Design review of a minibinder against the Brucepastera parasyntrophica M23 family metallopeptidase

Target sequence: MALFILLPDEMVADIVSYEKNKFSVYMPRNTSVYPLYKGMVASVQYDDIDGVFISIQTRDITIWYTNLTRALIQSSRKTVINTDELIAYSGMTGAIREPQLGIRIESAEDSDRDYTIYLITGKSLK

Starting binder sequence: SPLLDALDSVRRGELPPRQTRLLISYLYPIYKDIVARGGRSEEDRRELREIEEIFREVQRRFAGDPRVMELVRMAMRKLGIDPDAN

Co-folded model of the target and the binder:
């Protein structure tokens, strides 16, 4: 079983969905972040909107982990990152007002497909 | 479809309570947004039905879990779905 982001039970109802494949989970700063699905590092960067962020590519989708305090992996990483590997600490960086982990999923082939449901349910990506 | 695959996961008992609460929390604003847009297309009406069926299946499968039941029933009531309907 792939390890999921460890959330305290009292914070599960704090998910905020912006649209298909884009949501945030409110959590205290410096909460441990694990990948939702295995993959390869695509980027580790900073900007004013997303703050500190990591993107990880698996097949034809890219999963973005945003608003981080700190990334623990580097963009030069060349090996697969599995779901049991700690990759970051959550934060409050970027253009947000509450401590949270931002998640965004992008697909070049099917932007209308709801990949988030598969990640939540632990099913394989098609 | 992702919604039908999620429904299948709930029906099979494959979704632990925590992931089930995340699923409810994710689907609630999606349902609300579709209704706010009018929900007029065939696709919109289908998605609303599928989300409602997921909530009802959660009620059936998690009847013994007070935290899941409170969340799903609250979500349903806020969306105008009678959690006690047949």
């Amino acid at each position: 079983m792939a390890l999921f982001i460890l959330l305290p039970d009292e914070m599960v109802a704090d998910i905020v969905s912006y649209e298909k494949n884009k949501f945030s989970v409110y959590m205290p700063r410096n909460t441990s972040v694990y990948p939702l699905y295995k993959g390869m590092v695509a980027s580790v960067q900073y900007d004013d909107i997303d703050g500190v962020f990591i993107s990880i590519q698996t097949r034809d989708i890219t999963i973005w982990y945003t608003n981080l305090t700190r990334a623990l992996i580097q963009s030069s990483r060349k090996t697969v990152i599995n779901t049991d590997e700690l990759i970051a600490y959550s934060g409050m960086t970027g253009a947000i007002r509450e401590p949270q982990l931002g998640i965004r999923i992008e697909s070049a082939e099917d932007s209308d497909r709801d990949y988030t449901i598969y990640l939540i349910t632990g099913k394989s990506l098609k | 479809s992702p919604l039908l695959d999620a429904l299948d996961s709930v029906r099979r008992g494959e979704l632990p309570p925590r992931q089930t609460r995340l699923l409810i929390s994710y689907l609630y604003p999606i349902y609300k947004d579709i209704v706010a847009r009018g929900g007029r297309s065939e696709e919109d009406r289908r998605e609303l039905r599928e989300i409602e069926e997921i909530f009802r299946e959660v009620q059936r499968r998690f009847a013994g879990d007070p935290r899941v039941m409170e969340l799903v029933r609250m979500a349903m009531r806020k969306l105008g779905i009678d959690p006690d309907a047949n």

All structures and binding outcomes here were predicted computationally, and none was measured in an experiment.

1. The mutant with I to M at position 30 and L to K at position 71 was predicted to be affinity-enhancing and became the incumbent. In the binder's second helix, I30 had only grazed target S17 and D114, whereas M30 lay against target Y18. In the fourth helix, K71 reached target A13, where leucine had made no lasting contact. Binder Y26 and P29 also settled against target Y18, so better coverage of that ring may have helped.

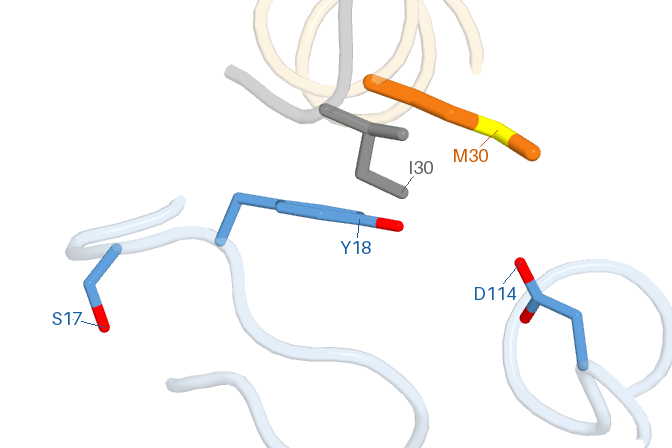
I to M at position 30 near target S17, Y18 and D114, with the old side chain gray, the new one orange and target residues blue. Each close-up shows one of several predicted models, with close polar atoms joined by dashes; the text goes by what most predictions agree on, which may be fewer bonds.

2. Once Y to I at position 26 and P to L at position 29 were introduced, the predicted interaction strengthened, and both were kept. I26 gave up the tyrosine's hydrogen bond to target D114 and contact with I117, but retained I15, Y18, T116 and I120. L29 still touched target Y18, and binder M30 gained target I117. An aliphatic side chain may suit this largely hydrophobic patch, and replacing proline may have steadied the second helix.

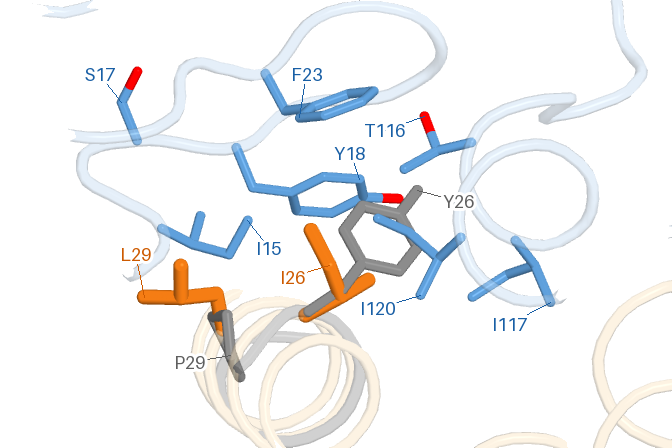
Y to I at position 26 and P to L at position 29, with target I15, Y18, T116 and I120.

3. When Q to M at position 19 and L to M at position 29 entered the incumbent, predicted binding declined sharply, and neither was kept. M19 traded target F4 for L3 and I120, while M29 added target I15. Binder R18, however, lost its backbone hydrogen bond and side-chain contact with target L7, which may have outweighed the new nonpolar contacts.

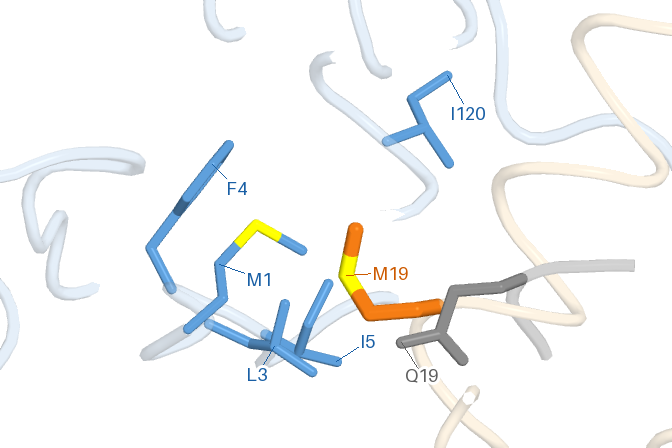
Q to M at position 19, with target L3, F4 and I120.

4. The mutant with R to Q at position 21 and L to Y at position 27 was predicted to bind far worse and was dropped. R21 had formed a salt bridge with target D9, which neutral glutamine cannot do, and L27 had only brushed target I117. The mutant could not be placed reliably on the target, so both lost charge and added bulk remained possible causes.

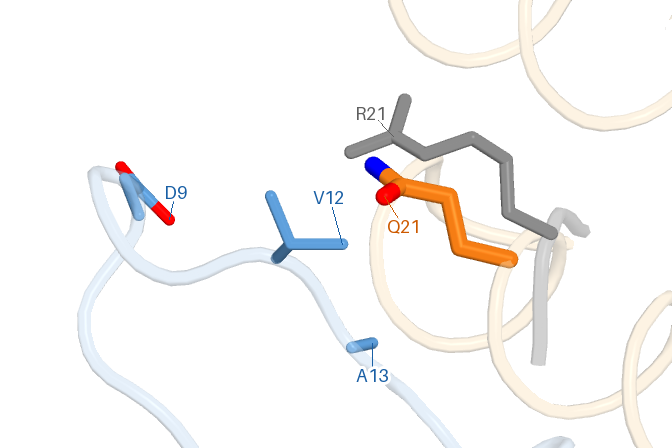
R to Q at position 21, with target D9, V12 and A13.

5. Versus the incumbent, D to N at position 5, L to Q at position 27 and R to Y at position 67 gave far weaker predicted binding and were discarded. Binder D5 had hydrogen-bonded to target Y118, and binder R67 had paired with target D9. No dependable binding geometry emerged. Removing that charge pair may have hurt, as might a polar residue at the mostly uninvolved position 27.

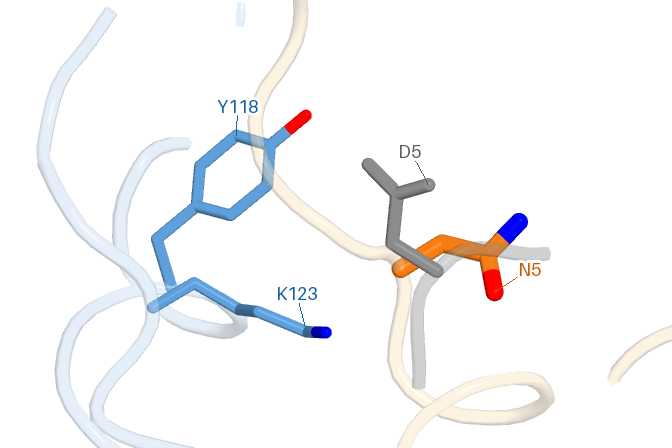
D to N at position 5 near target Y118 and K123, with the mutant laid onto the earlier design's pose.

6. The mutant with M to L at position 30 and D to N at position 33 was predicted to be strongly affinity-lowering and was set aside. L30 kept target Y18 but lost I117, and binder L22 slipped off target F4. N33 skimmed target Y18 just as aspartate had. Methionine's longer reach may be what let it span Y18 and I117.

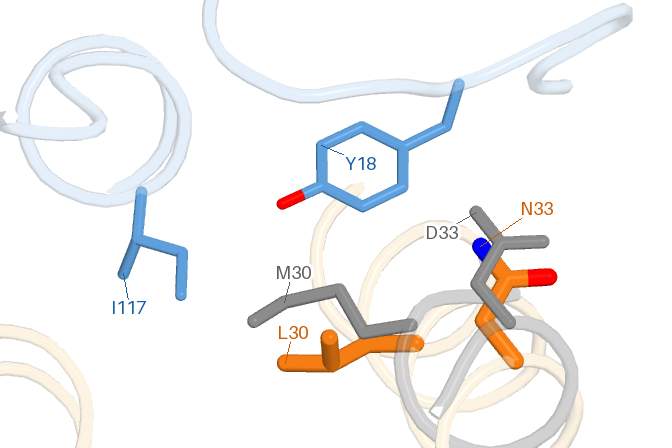
M to L at position 30 and D to N at position 33, with target Y18 and I117.

7. Once P to E at position 2 and L to F at position 22 were introduced, the modelled interaction weakened greatly, and the incumbent stood. E2 kept target I117 and Y118 and added a hydrogen bond to the D114 backbone. F22 reached further, to target V12, F23 and V25, but binder S25 lost its hydrogen bond to target D14 and binder L23 left target T121. The larger ring may have displaced its neighbors.

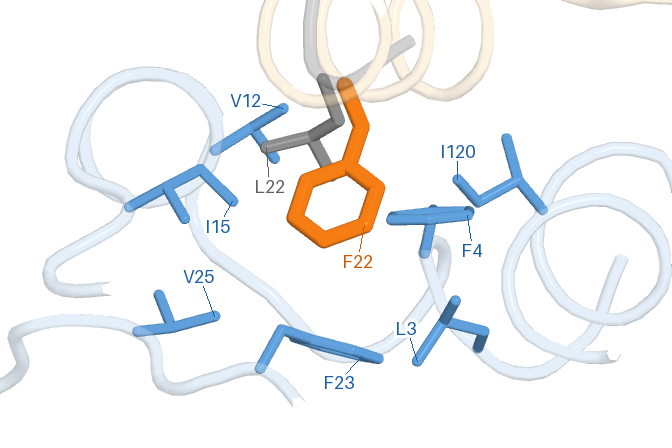
L to F at position 22, with target F4, V12, I15, F23, V25 and I120.

8. When Q to L at position 19 and L to F at position 29 were introduced, predicted binding declined, so neither was retained. L19 added target M1 to its contact with F4, and F29 added target I15 to Y18, while binder L23 lost target T121. These small shifts did not clearly explain the decline.

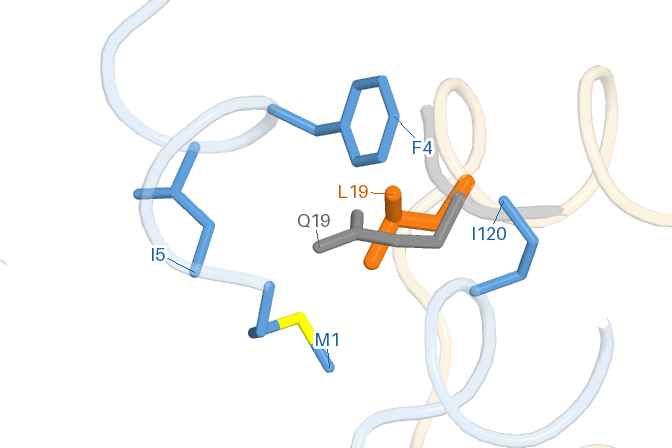
Q to L at position 19, with target M1, F4, I5 and I120.

9. The mutant with D to E at position 5, L to I at position 22 and S to E at position 25 was predicted to bind much worse and was dropped. E5 touched target Y118 without the hydrogen bond, and I22 lost target D14 and I15. E25 put a negative charge beside target D14, where serine had made a hydrogen bond, and binder K71 lost its salt bridge to that aspartate. Repulsion plausibly contributed.

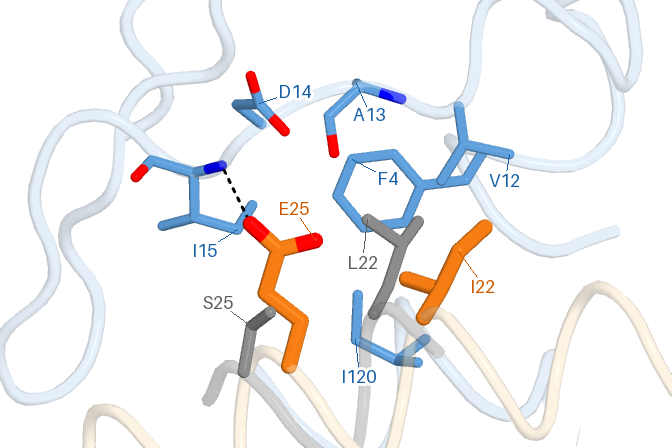
L to I at position 22 and S to E at position 25, with target F4, D14, I15 and I120.

10. Versus the incumbent, L to N at position 15 and S to P at position 25 bound far worse in the prediction and were discarded. In the loop after the first helix, N15 nearly let go of target T121, which leucine had covered. P25 lost the hydrogen bond to target D14 and may have distorted the second helix. The binder shifted on the target, with its R18 leaving target L7.

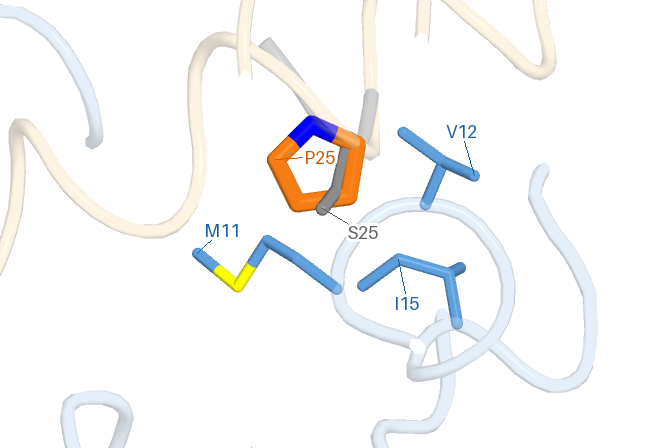
S to P at position 25 near target M11, V12 and I15, with the old binder laid onto the new pose.

11. The mutant with L to V at position 22 and S to D at position 25 was predicted to be affinity-lowering and was not kept. V22 held target F4 and I120 but lost D14 and I15. Binder D25 made no hydrogen bond to target D14, and the salt bridge from binder K71 disappeared. As in mutant 9, a beta-branched residue and an acid arrived together, so their effects could not be separated.

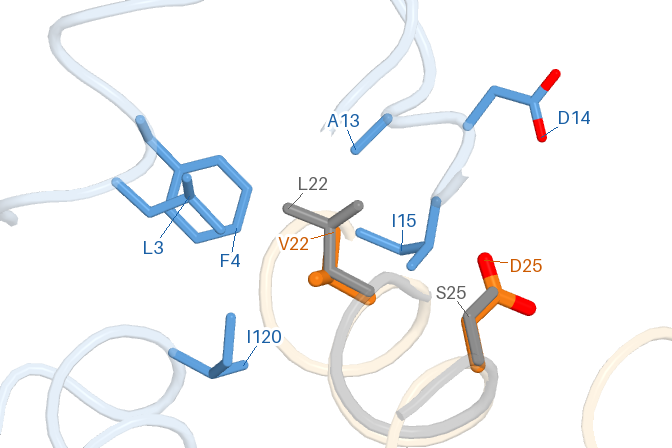
L to V at position 22 and S to D at position 25, with target F4, D14, I15 and I120.

12. Once R to Q at position 18 and I to F at position 26 were introduced, the predicted interaction weakened, and the incumbent stayed. Arginine had hydrogen-bonded to the backbone of target F4 and L7, whereas Q18 bonded to that of P8 and M11. F26 exchanged target I15 for I117, which binder M30 lost. The ring may have competed with the methionine for space.

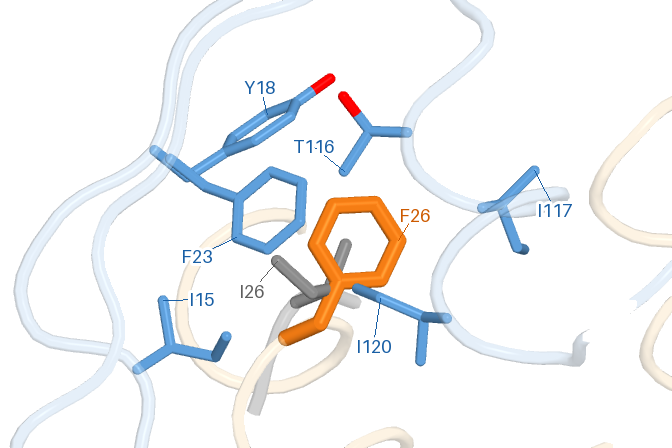
I to F at position 26, with target I15, Y18, T116, I117 and I120.

13. When D to E at position 33 and R to E at position 67 entered the incumbent, predicted binding fell steeply, and both were dropped. Neither glutamate held the target consistently. The salt bridge from position 67 to target D9 vanished, binder Y28 met D9 instead, and binder R18 lost target L7. Reversing the charge facing an aspartate seemed the likelier cause.

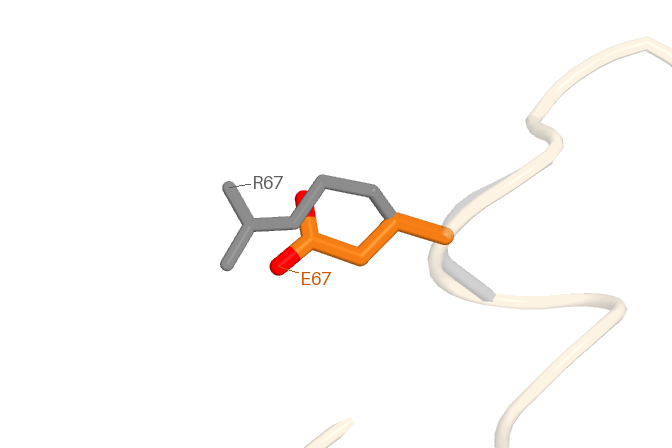
R to E at position 67, with the old binder laid onto the new pose and no target residue close enough to draw.

14. The mutant with R to G at position 18 and Q to N at position 19 was predicted to bind far worse and was set aside. N19 kept target F4 and added a hydrogen bond to the I120 backbone, but G18 lost all of arginine's contacts, and binder L22 and S25 left target D14. Glycine probably removed an anchor and may also have loosened the second helix.

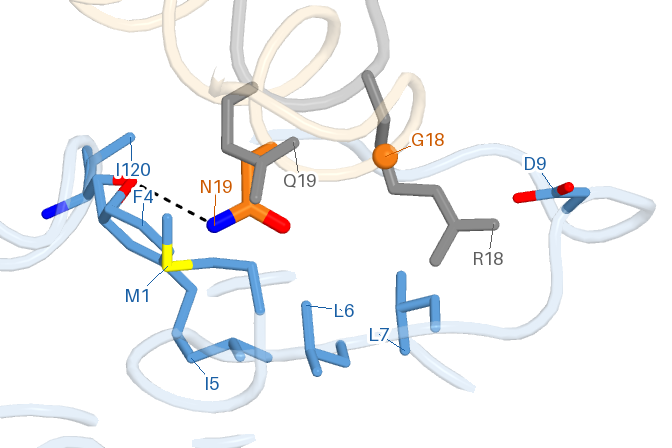
R to G at position 18 and Q to N at position 19, with target F4, L7 and I120.

15. Versus the incumbent, D to E at position 5, P to S at position 16 and Y to K at position 28 bound better in the prediction, and this mutant became the incumbent. E5 preserved the hydrogen bond to target Y118, while positions 16 and 28 had no lasting target contact before or after. Binder R18 gained a hydrogen bond to the backbone of target M11, and binder Q19 to that of target I120 and T121. The benefit may have been indirect, perhaps from serine letting the loop before the second helix adjust.

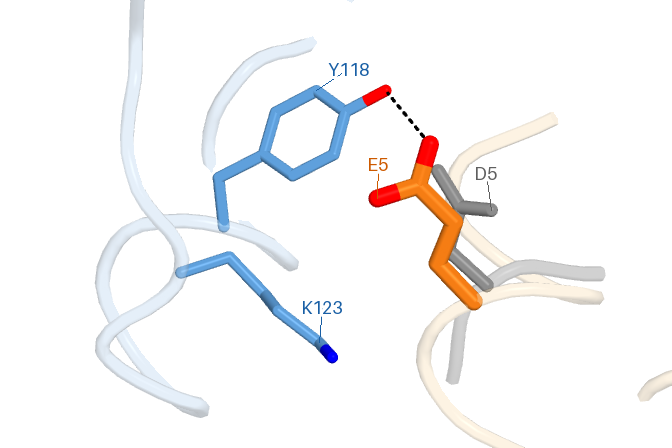
D to E at position 5, with target Y118 and K123.

16. The mutant with R to N at position 18, Q to M at position 19 and K to L at position 71 was predicted to be strongly affinity-lowering and was dropped. N18 bonded to target D9 in place of the L7, P8 and M11 backbone. M19 touched target I120 but lost glutamine's backbone hydrogen bonds, and L71 gave up the salt bridge to target D14. These polar losses probably added up.

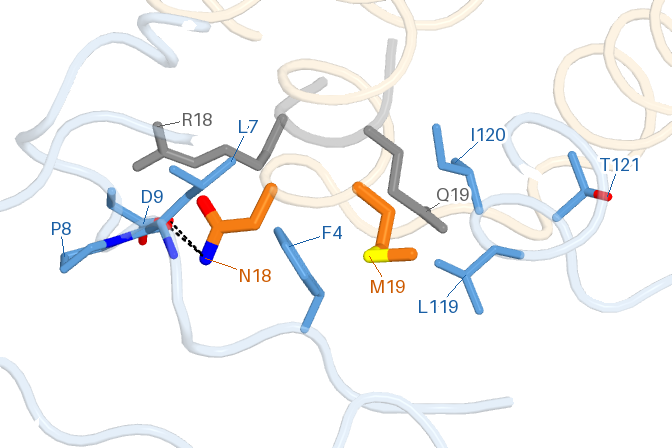
R to N at position 18 and Q to M at position 19, with target L7, P8, D9, I120 and T121.

17. Once E to D at position 5, I to Y at position 26 and L to S at position 29 were introduced, the predicted interaction weakened greatly, and none was kept. D5 still bonded to target Y118. Y26 regained its hydrogen bond to target D114 but lost F23, and S29 offered target Y18 a smaller, polar surface. Binder L22 and S25 left target D14. The result echoed mutant 2 in favoring aliphatic residues at 26 and 29.

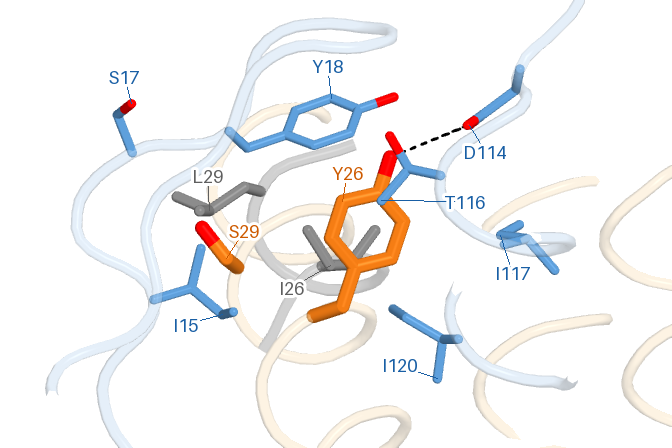
I to Y at position 26 and L to S at position 29, with target I15, Y18, D114 and T116.

18. When S to L at position 25 and R to K at position 67 entered the incumbent, predicted binding declined sharply, and both were discarded. L25 lay against target A13, D14 and I15 without serine's hydrogen bond. K67 formed a salt bridge with target D9, where arginine had bonded to the backbone. Binder R18 and Q19 lost some backbone hydrogen bonds, perhaps because the bulkier leucine nudged their helix.

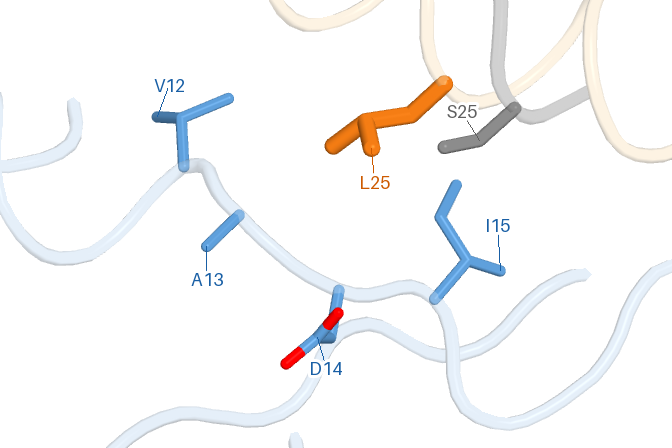
S to L at position 25, with target A13, D14 and I15.

19. The mutant with S to V at position 9 and L to M at position 29 was predicted to bind far worse and was dropped. V9 touched target K123 without serine's hydrogen bond, and binder E14 lost its salt bridge to that lysine. M29 again added target I15. Losing the polar partners of K123 may have mattered, though methionine at 29 had also featured in the weaker mutant 3.

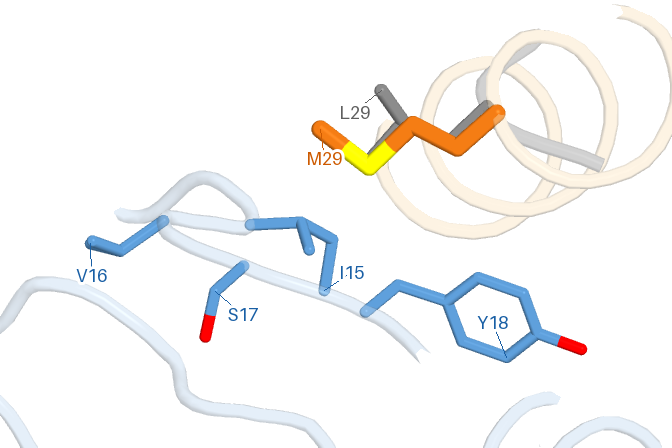
L to M at position 29, with target I15 and Y18.

Mutant 15 was the best design overall, with a confidently modelled interface and far better predicted binding than the start. It carried E5, S16, I26, K28, L29, M30 and K71.

Final binder sequence: SPLLEALDSVRRGELSPRQTRLLISILKLMYKDIVARGGRSEEDRRELREIEEIFREVQRRFAGDPRVMEKVRMAMRKLGIDPDAN

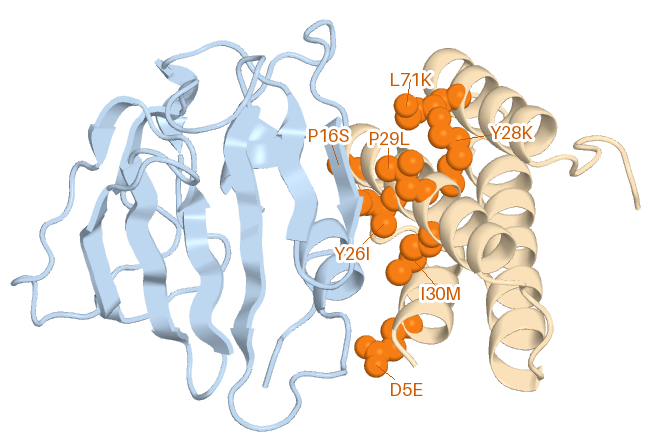
The final complex, with the target pale blue, the binder pale orange and side chains that differ from the start as orange spheres.

Every mutant combined mutations, so preferences at single positions remained inferences. The predictions favored a nonpolar face on the binder's second helix: leucine at 22 against target F4, I15 and I120, isoleucine at 26 among target I15, Y18, F23 and T116, leucine at 29 on target Y18, and methionine at 30 spanning target Y18 and I117.

Around that face, they favored arginine at 18 and glutamine at 19 for bonding to the target backbone, arginines at 21 and 67 facing target D9, and a small serine at 25 with lysine at 71 for target D14. Nearer the binder's N-terminus, the preferred design had an acid at 5 for target Y118, serine at 9 and glutamate at 14 for target K123, and leucine at 15 on target T121.

The predictions disfavored mutants with acids facing target D9 or D14, proline or added bulk at 25, shorter side chains at 18, aromatic or beta-branched residues at 22, and aromatics at 26. Extra hydrophobic contact repeatedly failed to improve predicted binding when it came at the expense of the surrounding hydrogen bonds and salt bridges.